This document concerns a Rieske domain-containing protein from a Bacteroidota bacterium, a member of a family known for holding an iron-sulfur cluster, and a nanobody built to bind it.
Target sequence: MEGSGRGKKIIIGNDLPAGISFQQGLILVKDGDTTRAFEGKCTHLGCRIKKFEGNELVCSCHGSRFDISGKAVKGPAIKPLKELIINEDLLSGQLIIHRQ
Starting nanobody sequence: QVQLQESGGGSVQPGGSLTLSCAASGYTSSIYQYGWFRQAPGKENEGVAAITADDDETTYADSVKGRFTISRDNAKDTVYLRMNSLKPEDTAIYYCASVLRRTTVYRGIKYWGQGTQVTVSS

Backbone model:
Amino acid sequence: MEGSGRGKKIIIGNDLPAGISFQQGLILVKDGDTTRAFEGKCTHLGCRIKKFEGNELVCSCHGSRFDISGKAVKGPAIKPLKELIINEDLLSGQLIIHRQ
Amino acid sequence: QVQLQESGGGSVQPGGSLTLSCAASGYTSSIYQYGWFRQAPGKENEGVAAITADDDETTYADSVKGRFTISRDNAKDTVYLRMNSLKPEDTAIYYCASVLRRTTVYRGIKYWGQGTQVTVSS
């Protein structure tokens, strides 16, 4: 039951391409100098979101769609994607994403 | 805004010790990490040591591991770099740095002190 450190921090290289990336179950959105991270789990029934088309994130299970800010724009999902906190590690320059 | 002020630099012979201090002010409760960087003449800026504000987890560059120790005061607005077994290669301007916690949007902003000179020579 003490898996407290597992999956709590996710390390991502700070060399993300512009736009949308899918890594380690996360959705990463790089726009200019800013980066945002979302849990890649659809808010309807928890299917993994792995597709981006028509400027929308797509859940293939029931067709829910989300915009790049994580807002649900087509049901059945209603709630926005969970946005995650990103920190930078000073020495490595890597991104630390906190999955809590 | 965060302001960082280093102190404690100076000259020492090889094998000697120095302790650098970094006093932080401003929005210090929002700091995620403090770190020390150094820049030797003609070289690029190099990370030396870092400490995470939440849990005091430390990391070190390989070149200083076992010789340098980063730590924080219990008040947590002052960071130290204790440097033992100093070598001529450690000669540099040492900079204190910090990054803030991010809530949702990462922008890569760092805060820097003005630097303090460390010179190791016989």
């Amino acid at each position: 039951m003490e898996g407290s450190g597992r999956g709590k921090k996710i390390i991502i290289g700070n060399d993300l391409p512009a736009g949308i990336s899918f890594q380690q179950g996360l959705i990463l959105v790089k726009d200019g100098d800013t980066t945002r991270a979302f849990e890649g789990k659809c808010t309807h029934l928890g299917c993994r979101i792995k597709k981006f088309e028509g400027n929308e994130l797509v859940c293939s299970c029931h067709g829910s769609r989300f915009d790049i800010s994580g807002k649900a724009v087509k049901g059945p999902a209603i709630k926005p994607l969970k946005e995650l906190i990103i920190n930078e590690d000073l020495l490595s320059g890597q991104l630390i994403i906190h999955r809590q | 805004q965060v302001q960082l002020q280093e102190s404690g630099g100076g000259s020492v012979q090889p094998g000697g010790s120095l302790t650098l201090s970094c006093a932080a002010s401003g929005y210090t409760s929002s700091i995620y990490q403090y770190g020390w960087f150094r820049q030797a003449p003609g070289k690029e800026n190099e990370g030396v040591a870092a400490i995470t504000a939440d849990d005091d987890e430390t990391t070190y560059a390989d070149s200083v591991k076992g010789r340098f120790t980063i730590s924080r005061d219990n008040a947590k607005d002052t960071v130290y770099l204790r440097m033992n077994s100093l070598k001529p290669e450690d000669t540099a301007i040492y900079y204190c740095a910090s990054v803030l916690r991010r809530t949702t949007v990462y922008r890569g902003i760092k805060y820097w002190g003005q630097g303090t000179q460390v010179t190791v020579s016989s």

Structures and binding effects alike are computed here, never measured, so whether any of these designs truly binds is unknown. Residues are numbered along each chain as shown.

The site is a patch of strands and loops with a greasy part, Leu90 and Leu91, beside polar and acidic residues such as Glu83, Asn87, Glu88 and Asp89. In the starting design, CDR1 and CDR2 meet the leucines, with binder Gln33 also hydrogen-bonding to target Asp89. The long CDR3 does most of the rest. Its Tyr106 reaches target Asn14, Thr35, Ile86, Glu88 and Leu95, and its Lys110 forms a salt bridge with target Glu88. Each mutant below is built on the template, meaning the best-ranked design so far, and replaces it only if predicted to bind better.

Problem: Is binding impaired by Thr103→Tyr, in CDR3 of the starting design?

Solution: No, predicted binding is preserved, and the template stays. Binder Thr103 only grazes target Leu84 and Ile85, and Tyr103 still makes just a marginal contact with Ile85. The larger aromatic ring probably finds too little surface here to matter.

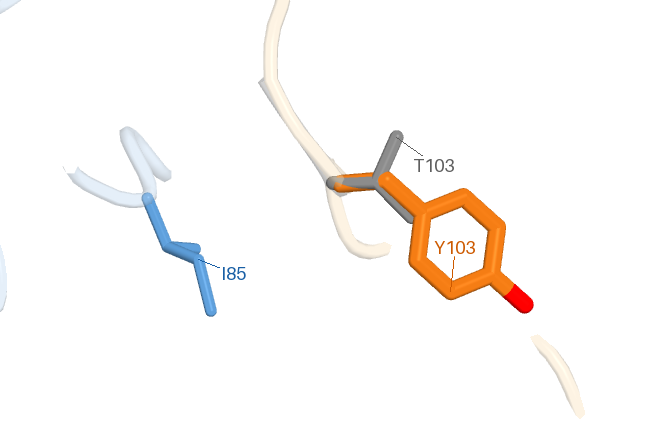
Close-up of Thr103→Tyr, with the old side chain in gray, the new one in orange and target Ile85 in blue. These views use one predicted model apiece and draw its polar contacts as dashes; some don't hold up in repeat predictions, and the text doesn't count them.

Problem: What does the double mutant Tyr32→Phe/Gly35→Glu, both in CDR1, do to binding?

Solution: It is predicted to weaken binding severely, so the template stays. In the template, binder Tyr32 packs against target Asn87 and Gly35 lies lightly against Leu90. The model finds no reliable placement for the mutant. Glutamate brings bulk and charge to a spot beside a greasy leucine, a likely problem, but the two mutations cannot be separated here.

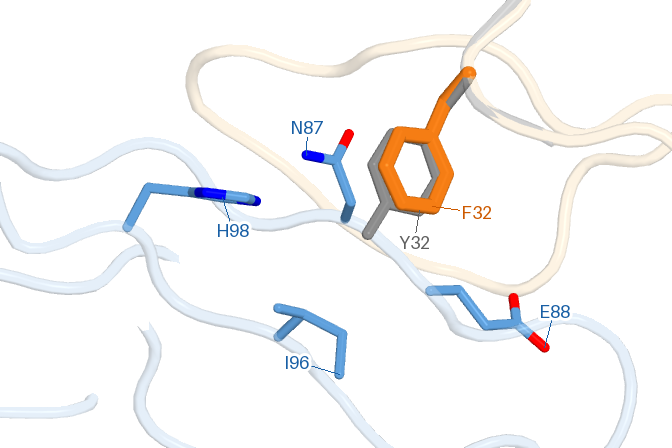
Close-up of Tyr32→Phe, laid onto the earlier design's pose, with target Asn87, Glu88, Ile96 and His98.

Problem: Say we engineer Gly35→Arg alone into the binder. Gain, loss, or no real change in binding?

Solution: Loss, and a large one by prediction; the template is kept. Gly35 has no side chain and sits close to target Leu90. With arginine there, the model again cannot settle on how the binder docks. As this is a single mutation, the loss belongs to it, and the likeliest reason is size: there seems to be little room for a side chain.

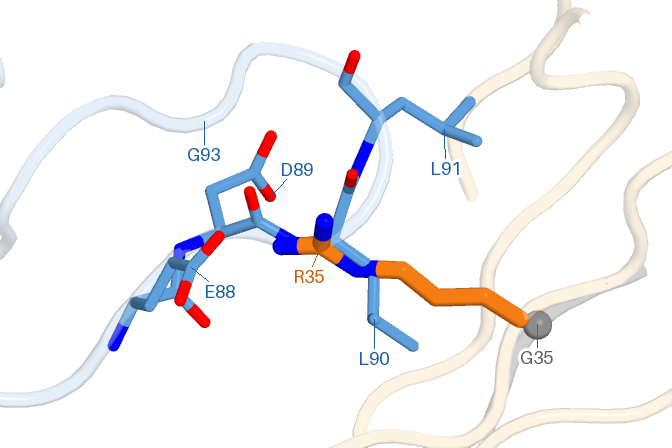
Close-up of Gly35→Arg, laid onto the earlier design's pose, with target Glu88, Asp89, Leu90, Leu91 and Gly93.

Problem: Is the Tyr34→His/Arg102→Ser mutant, changed in CDR1 and CDR3, worth pursuing for binding?

Solution: Yes, it is predicted to bind better, and it becomes the template. Binder residue 34 touches target Leu90 only lightly before and after. At 102, arginine's packing on target Ile86 gives way to a hydrogen bond from serine to the Ile86 backbone, while the binder's backbone keeps its hydrogen bond to Asn87. A small polar side chain may suit this spot, though the pair shares the credit.

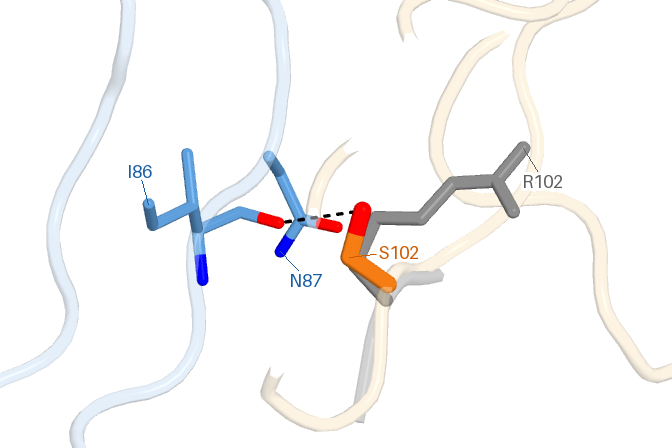
Close-up of Arg102→Ser, with target Ile86 and Asn87.

Problem: Is Thr59→Pro/Thr103→Ala, in CDR2 and CDR3, tolerated without loss of affinity?

Solution: Yes, it is tolerated, with predicted affinity about unchanged; the template stays. Binder Pro59 now packs on target Leu91, which Thr59 only brushed. Ala103 keeps a slight contact with Ile85, and binder Tyr32 loses its packing on target Ile96. The small gain and small loss may cancel.

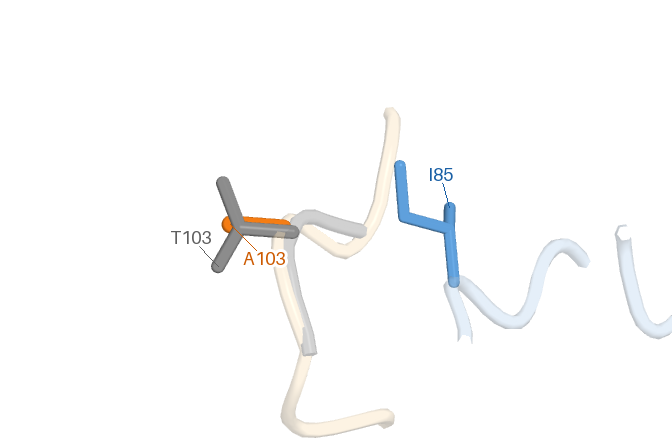
Close-up of Thr103→Ala, with target Ile85.

Problem: I only have budget for mutants that improve binding. Does Arg101→Ser/Thr104→Tyr, both in CDR3, qualify?

Solution: It doesn't; predicted binding is flat, and the template stays. Binder Tyr104 spreads over target Glu83, Leu84 and Ile85, where Thr104 packs on Glu83 alone. Residue 101 merely skims Asn87 either way, and Tyr32 again loses Ile96. The wider aromatic contact brings no visible net benefit in this pairing, and the contacts don't fully say why.

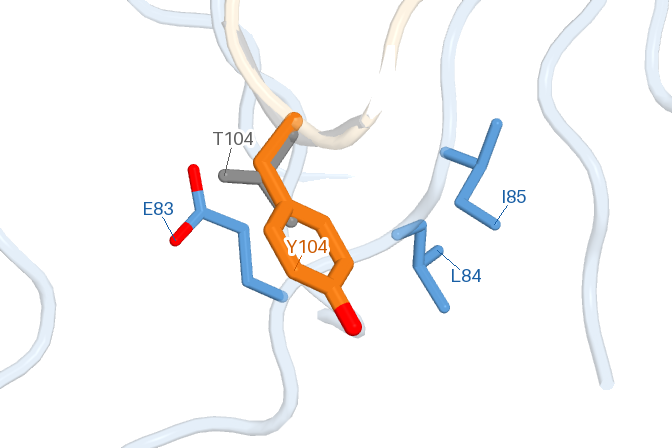
Close-up of Thr104→Tyr, with target Glu83, Leu84 and Ile85.

Problem: Is binding impaired by Thr104→Tyr/Gly108→Pro, both in CDR3?

Solution: Not at all; it is predicted to be enhanced, and this mutant becomes the template. Tyr104 makes the same broad contact with target Glu83, Leu84 and Ile85. Gly108 scarcely reaches Glu88, whereas Pro108 packs on target Asp33. The backbone of binder Thr103 also gains a hydrogen bond with the Ile86 backbone. Added packing surface is a plausible reason, but neither mutation can claim the gain alone.

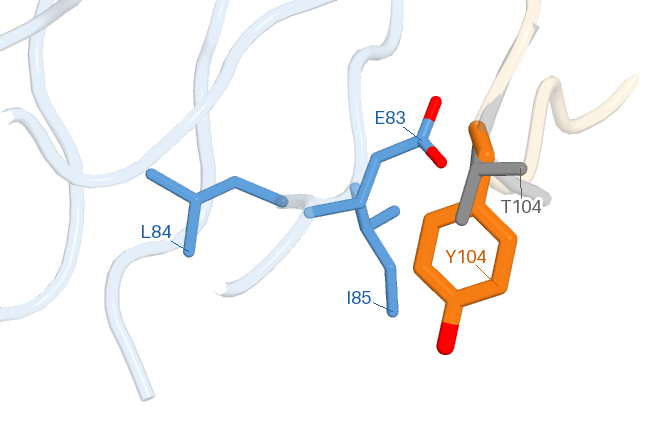
Close-up of Thr104→Tyr, with target Glu83, Leu84 and Ile85.

Problem: What does Thr103→Tyr/Tyr106→Thr, both in CDR3, do to binding?

Solution: It is predicted to weaken binding greatly, and the template stays. Binder Tyr106 hydrogen-bonds to target Asn14 and Glu88, pairs by backbone with Thr35, and packs on Thr35, Ile86, Glu88 and Leu95. Thr106 only brushes Asp33 and Thr34. Tyr103 does gain packing on Glu83, Leu84 and Ile85. Threonine is probably too small to replace the tyrosine's contacts, though two mutations are involved.

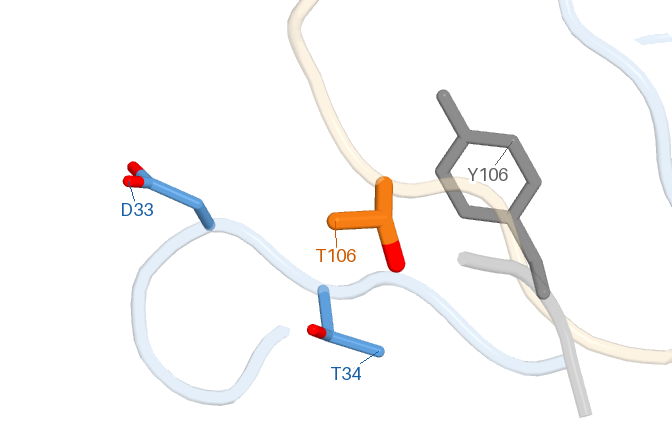
Close-up of Tyr106→Thr, with the old binder laid onto the new pose, and target Asp33 and Thr34.

Problem: Say we engineer Thr103→Tyr by itself into the current template. Gain, loss, or no real change in binding?

Solution: Gain, by prediction, and the mutant becomes the template. The backbone hydrogen bond between binder residue 103 and target Ile86 is present before and after, and no new contact is recorded, so the contacts don't explain the improvement. The same mutation was neutral in the starting design, which suggests that its value depends on the surrounding loop.

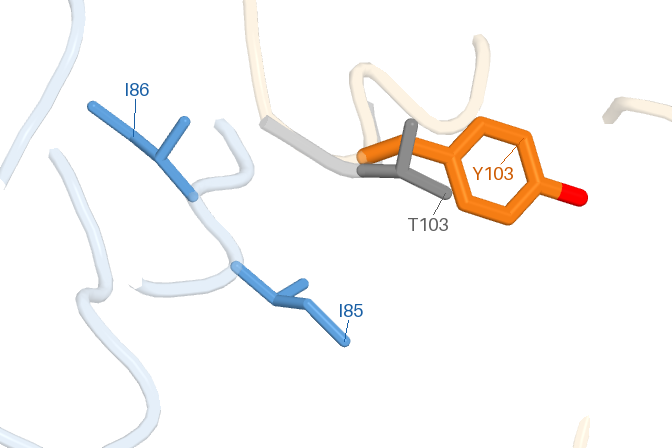
Close-up of Thr103→Tyr, with target Ile85 and Ile86.

Problem: Is the Gly35→Asp/Tyr104→Asp mutant, changed in CDR1 and CDR3, worth pursuing for binding?

Solution: No, it is predicted to bind far worse, and the template stays. Tyr104 packs on target Glu83, Leu84 and Ile85, and Gly35 lies near Leu90; for the mutant, no dependable docking emerges. An aspartate at 104 would give up the aromatic ring and put negative charge near acidic Glu83, a likely handicap, but the change at 35 may contribute as much.

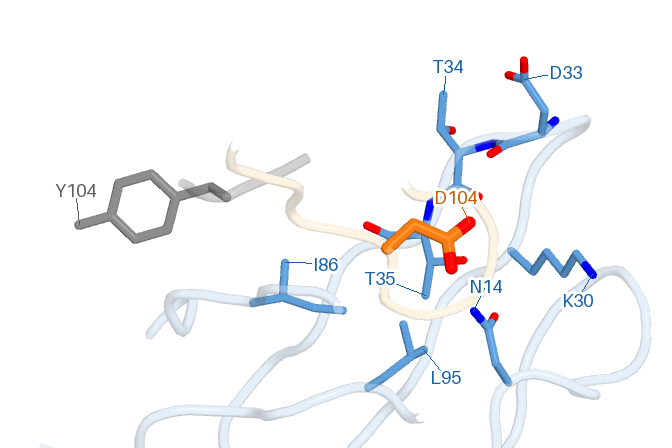
Close-up of Tyr104→Asp, laid onto the earlier design's pose, with target Asn14, Lys30, Asp33, Thr34, Thr35, Ile86 and Leu95.

Problem: Is Val99→Tyr/Pro108→Met, both in CDR3, tolerated without loss of affinity?

Solution: No, much of the predicted affinity is lost; the template stays. Binder Val99 packs on target Leu90 and Pro108 on Asp33, and the model cannot place the mutant with any certainty. Tyrosine is much larger than valine and may crowd the leucine, but the methionine could equally be at fault.

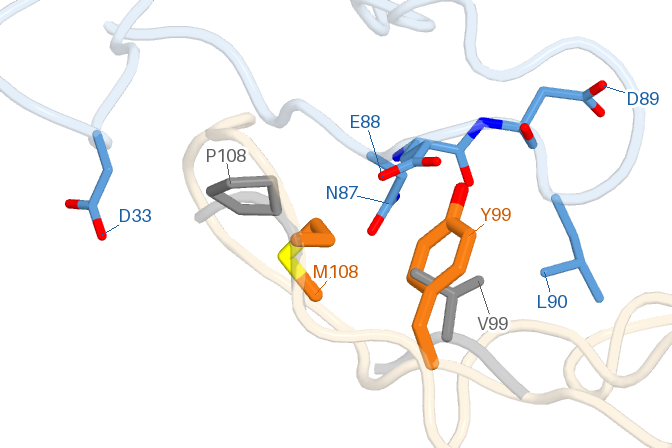
Close-up of Val99→Tyr and Pro108→Met, laid onto the earlier design's pose, with target Asp33, Asn87, Glu88, Asp89 and Leu90.

Problem: I only have budget for mutants that improve binding. Does His34→Phe, in CDR1, qualify?

Solution: It doesn't; predicted binding is flat, and the template stays. Both the histidine and the phenylalanine make only a faint contact with target Leu90. A side chain that contributes so little is probably easy to exchange.

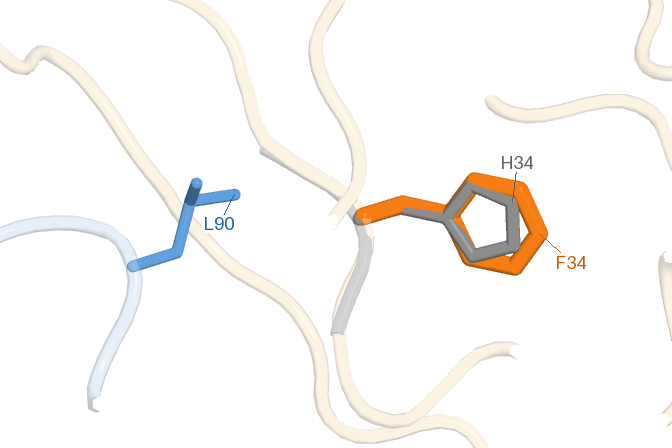
Close-up of His34→Phe, with target Leu90.

Problem: Is binding impaired by Val105→Phe, in CDR3?

Solution: Yes, it is predicted to be impaired, and the template stays. Phe105 still packs on target Thr34 and Arg36, as Val105 does. Nearby, binder Tyr106 even gains packing on Asn14, and Arg107 a hydrogen bond to Thr34. The contact list therefore doesn't account for the loss; perhaps the bulkier ring fits less comfortably.

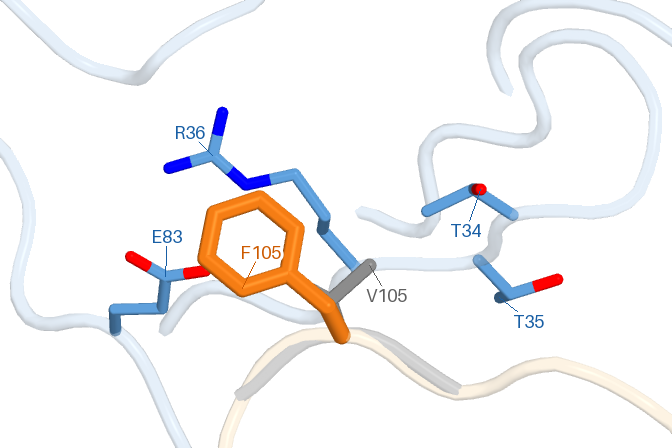
Close-up of Val105→Phe, with target Thr34, Thr35, Arg36 and Glu83.

Problem: What does Gly35→Asn/Tyr104→His, in CDR1 and CDR3, do to binding?

Solution: It is predicted to weaken binding severely; the template stays. Binder Asn35 now packs on target Leu90, and Thr59 gains Leu91, but Gln33 and Ala97 lose their packing on Leu90 and Phe37 loses Leu91. His104 keeps Glu83 but not Leu84 or Ile85. A side chain at 35 may be displacing its neighbors, though the loss cannot be split between the two mutations.

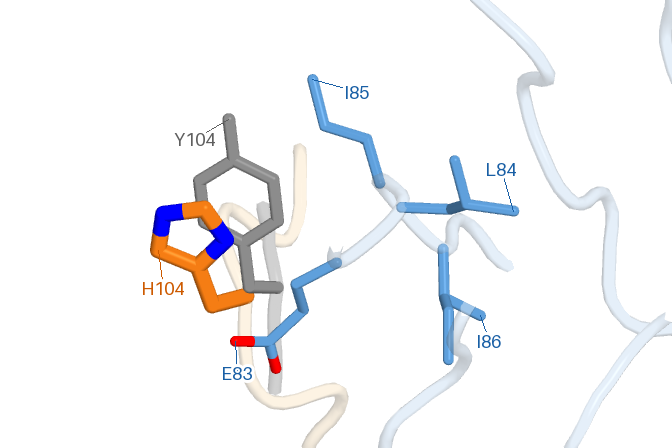
Close-up of Tyr104→His, with target Glu83, Leu84, Ile85 and Ile86.

Problem: Say we engineer Lys110→Glu, in CDR3, into the binder. Gain, loss, or no real change in binding?

Solution: No real change is predicted, and the template stays. That is surprising, because Lys110 forms a salt bridge with target Glu88, while Glu110 sets like charge beside it. The glutamate still packs on Glu88 and Leu90, binder Tyr32 gains Ile96, and Val99 gains Glu88. These extra contacts may offset the lost charge pairing.

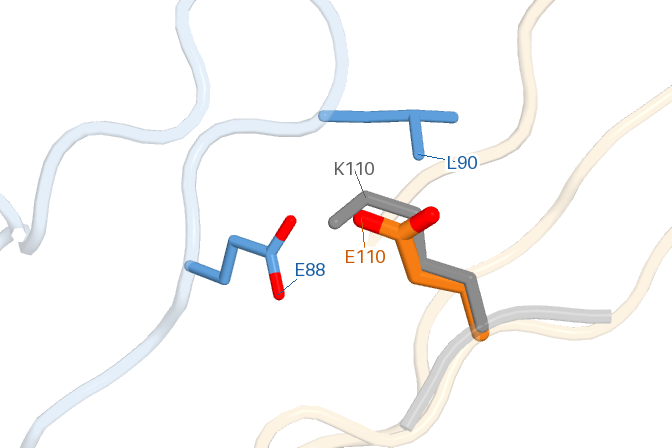
Close-up of Lys110→Glu, with target Glu88 and Leu90.

Problem: Is the Tyr106→His/Pro108→Leu mutant, changed twice in CDR3, worth pursuing for binding?

Solution: No, it is predicted to bind far worse; the template stays. Tyr106 gives up its hydrogen bonds to target Asn14 and Glu88, its backbone pairing with Thr35 and its packing, and His106 just skims Asp33 and Thr34. Leu108 packs on Glu88 instead of Asp33. Histidine is probably too small to span what tyrosine covers, but the leucine may share the blame.

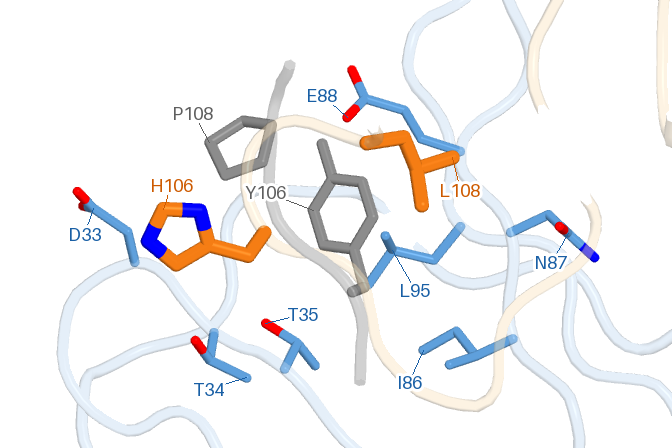
Close-up of Tyr106→His and Pro108→Leu, with target Asp33, Thr34, Thr35, Ile86, Asn87, Glu88 and Leu95.

Problem: Is Tyr32→Phe/Tyr103→Arg, in CDR1 and CDR3, tolerated without loss of affinity?

Solution: No, predicted affinity drops sharply, and the template stays. Binder Tyr32 packs on target Asn87, but Phe32 holds no lasting contact. Arg103 gains packing on Ile85 and keeps the backbone hydrogen bond with Ile86, while binder Glu57 loses its salt bridge with target Lys9. Losing tyrosine's polar hydroxyl at 32 may matter, but the mutations were not tested apart.

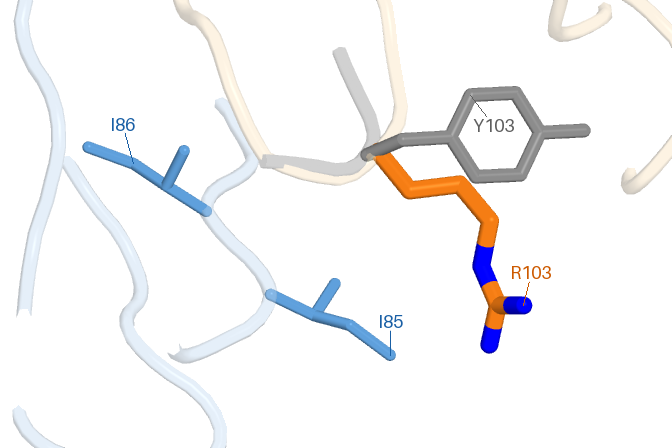
Close-up of Tyr103→Arg, with target Ile85 and Ile86.

The best design overall is therefore the mutant that gained Tyr103, carrying Tyr34→His, Arg102→Ser, Thr103→Tyr, Thr104→Tyr and Gly108→Pro. It is predicted to bind far better than the starting nanobody.
Final nanobody sequence: QVQLQESGGGSVQPGGSLTLSCAASGYTSSIYQHGWFRQAPGKENEGVAAITADDDETTYADSVKGRFTISRDNAKDTVYLRMNSLKPEDTAIYYCASVLRSYYVYRPIKYWGQGTQVTVSS

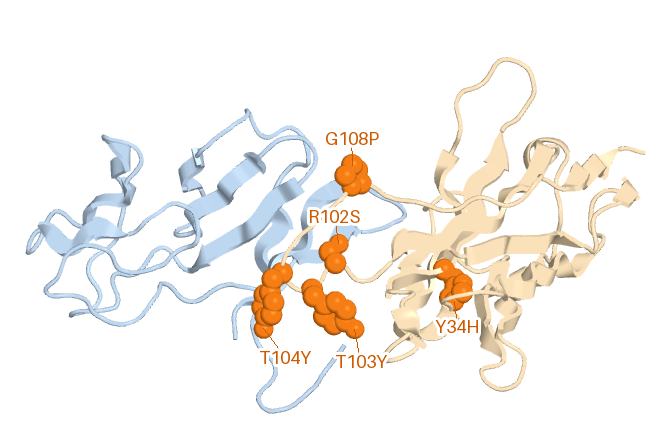
The whole final complex, with the target in pale blue, the binder in pale orange and the side chains that differ from the start as orange spheres.

Problem: What does this target want from a binder?

Solution: The predictions favor a CDR3 centered on Tyr106, whose ring and hydrogen bonds span target Asn14, Thr35, Ile86, Glu88 and Leu95; both smaller replacements came with large losses, each alongside another mutation. They favor glycine at 35, near Leu90: arginine alone was ruinous, and every other side chain tried there accompanied a severe loss. Compact Val105 is preferred to phenylalanine, and Val99 is best left alone, though its one test was a double mutant. Tyr104 with Pro108, and Ser102 with His34, arrived in improving pairs, so their separate worth is unsettled. Tyr103 helps only in the later template. Tyr32 looks worth keeping, again on paired evidence. Positions 34 and 110 tolerate the single swaps tried, even the charge reversal at 110. Above all, avoid adding bulk at 35 or trimming Tyr106.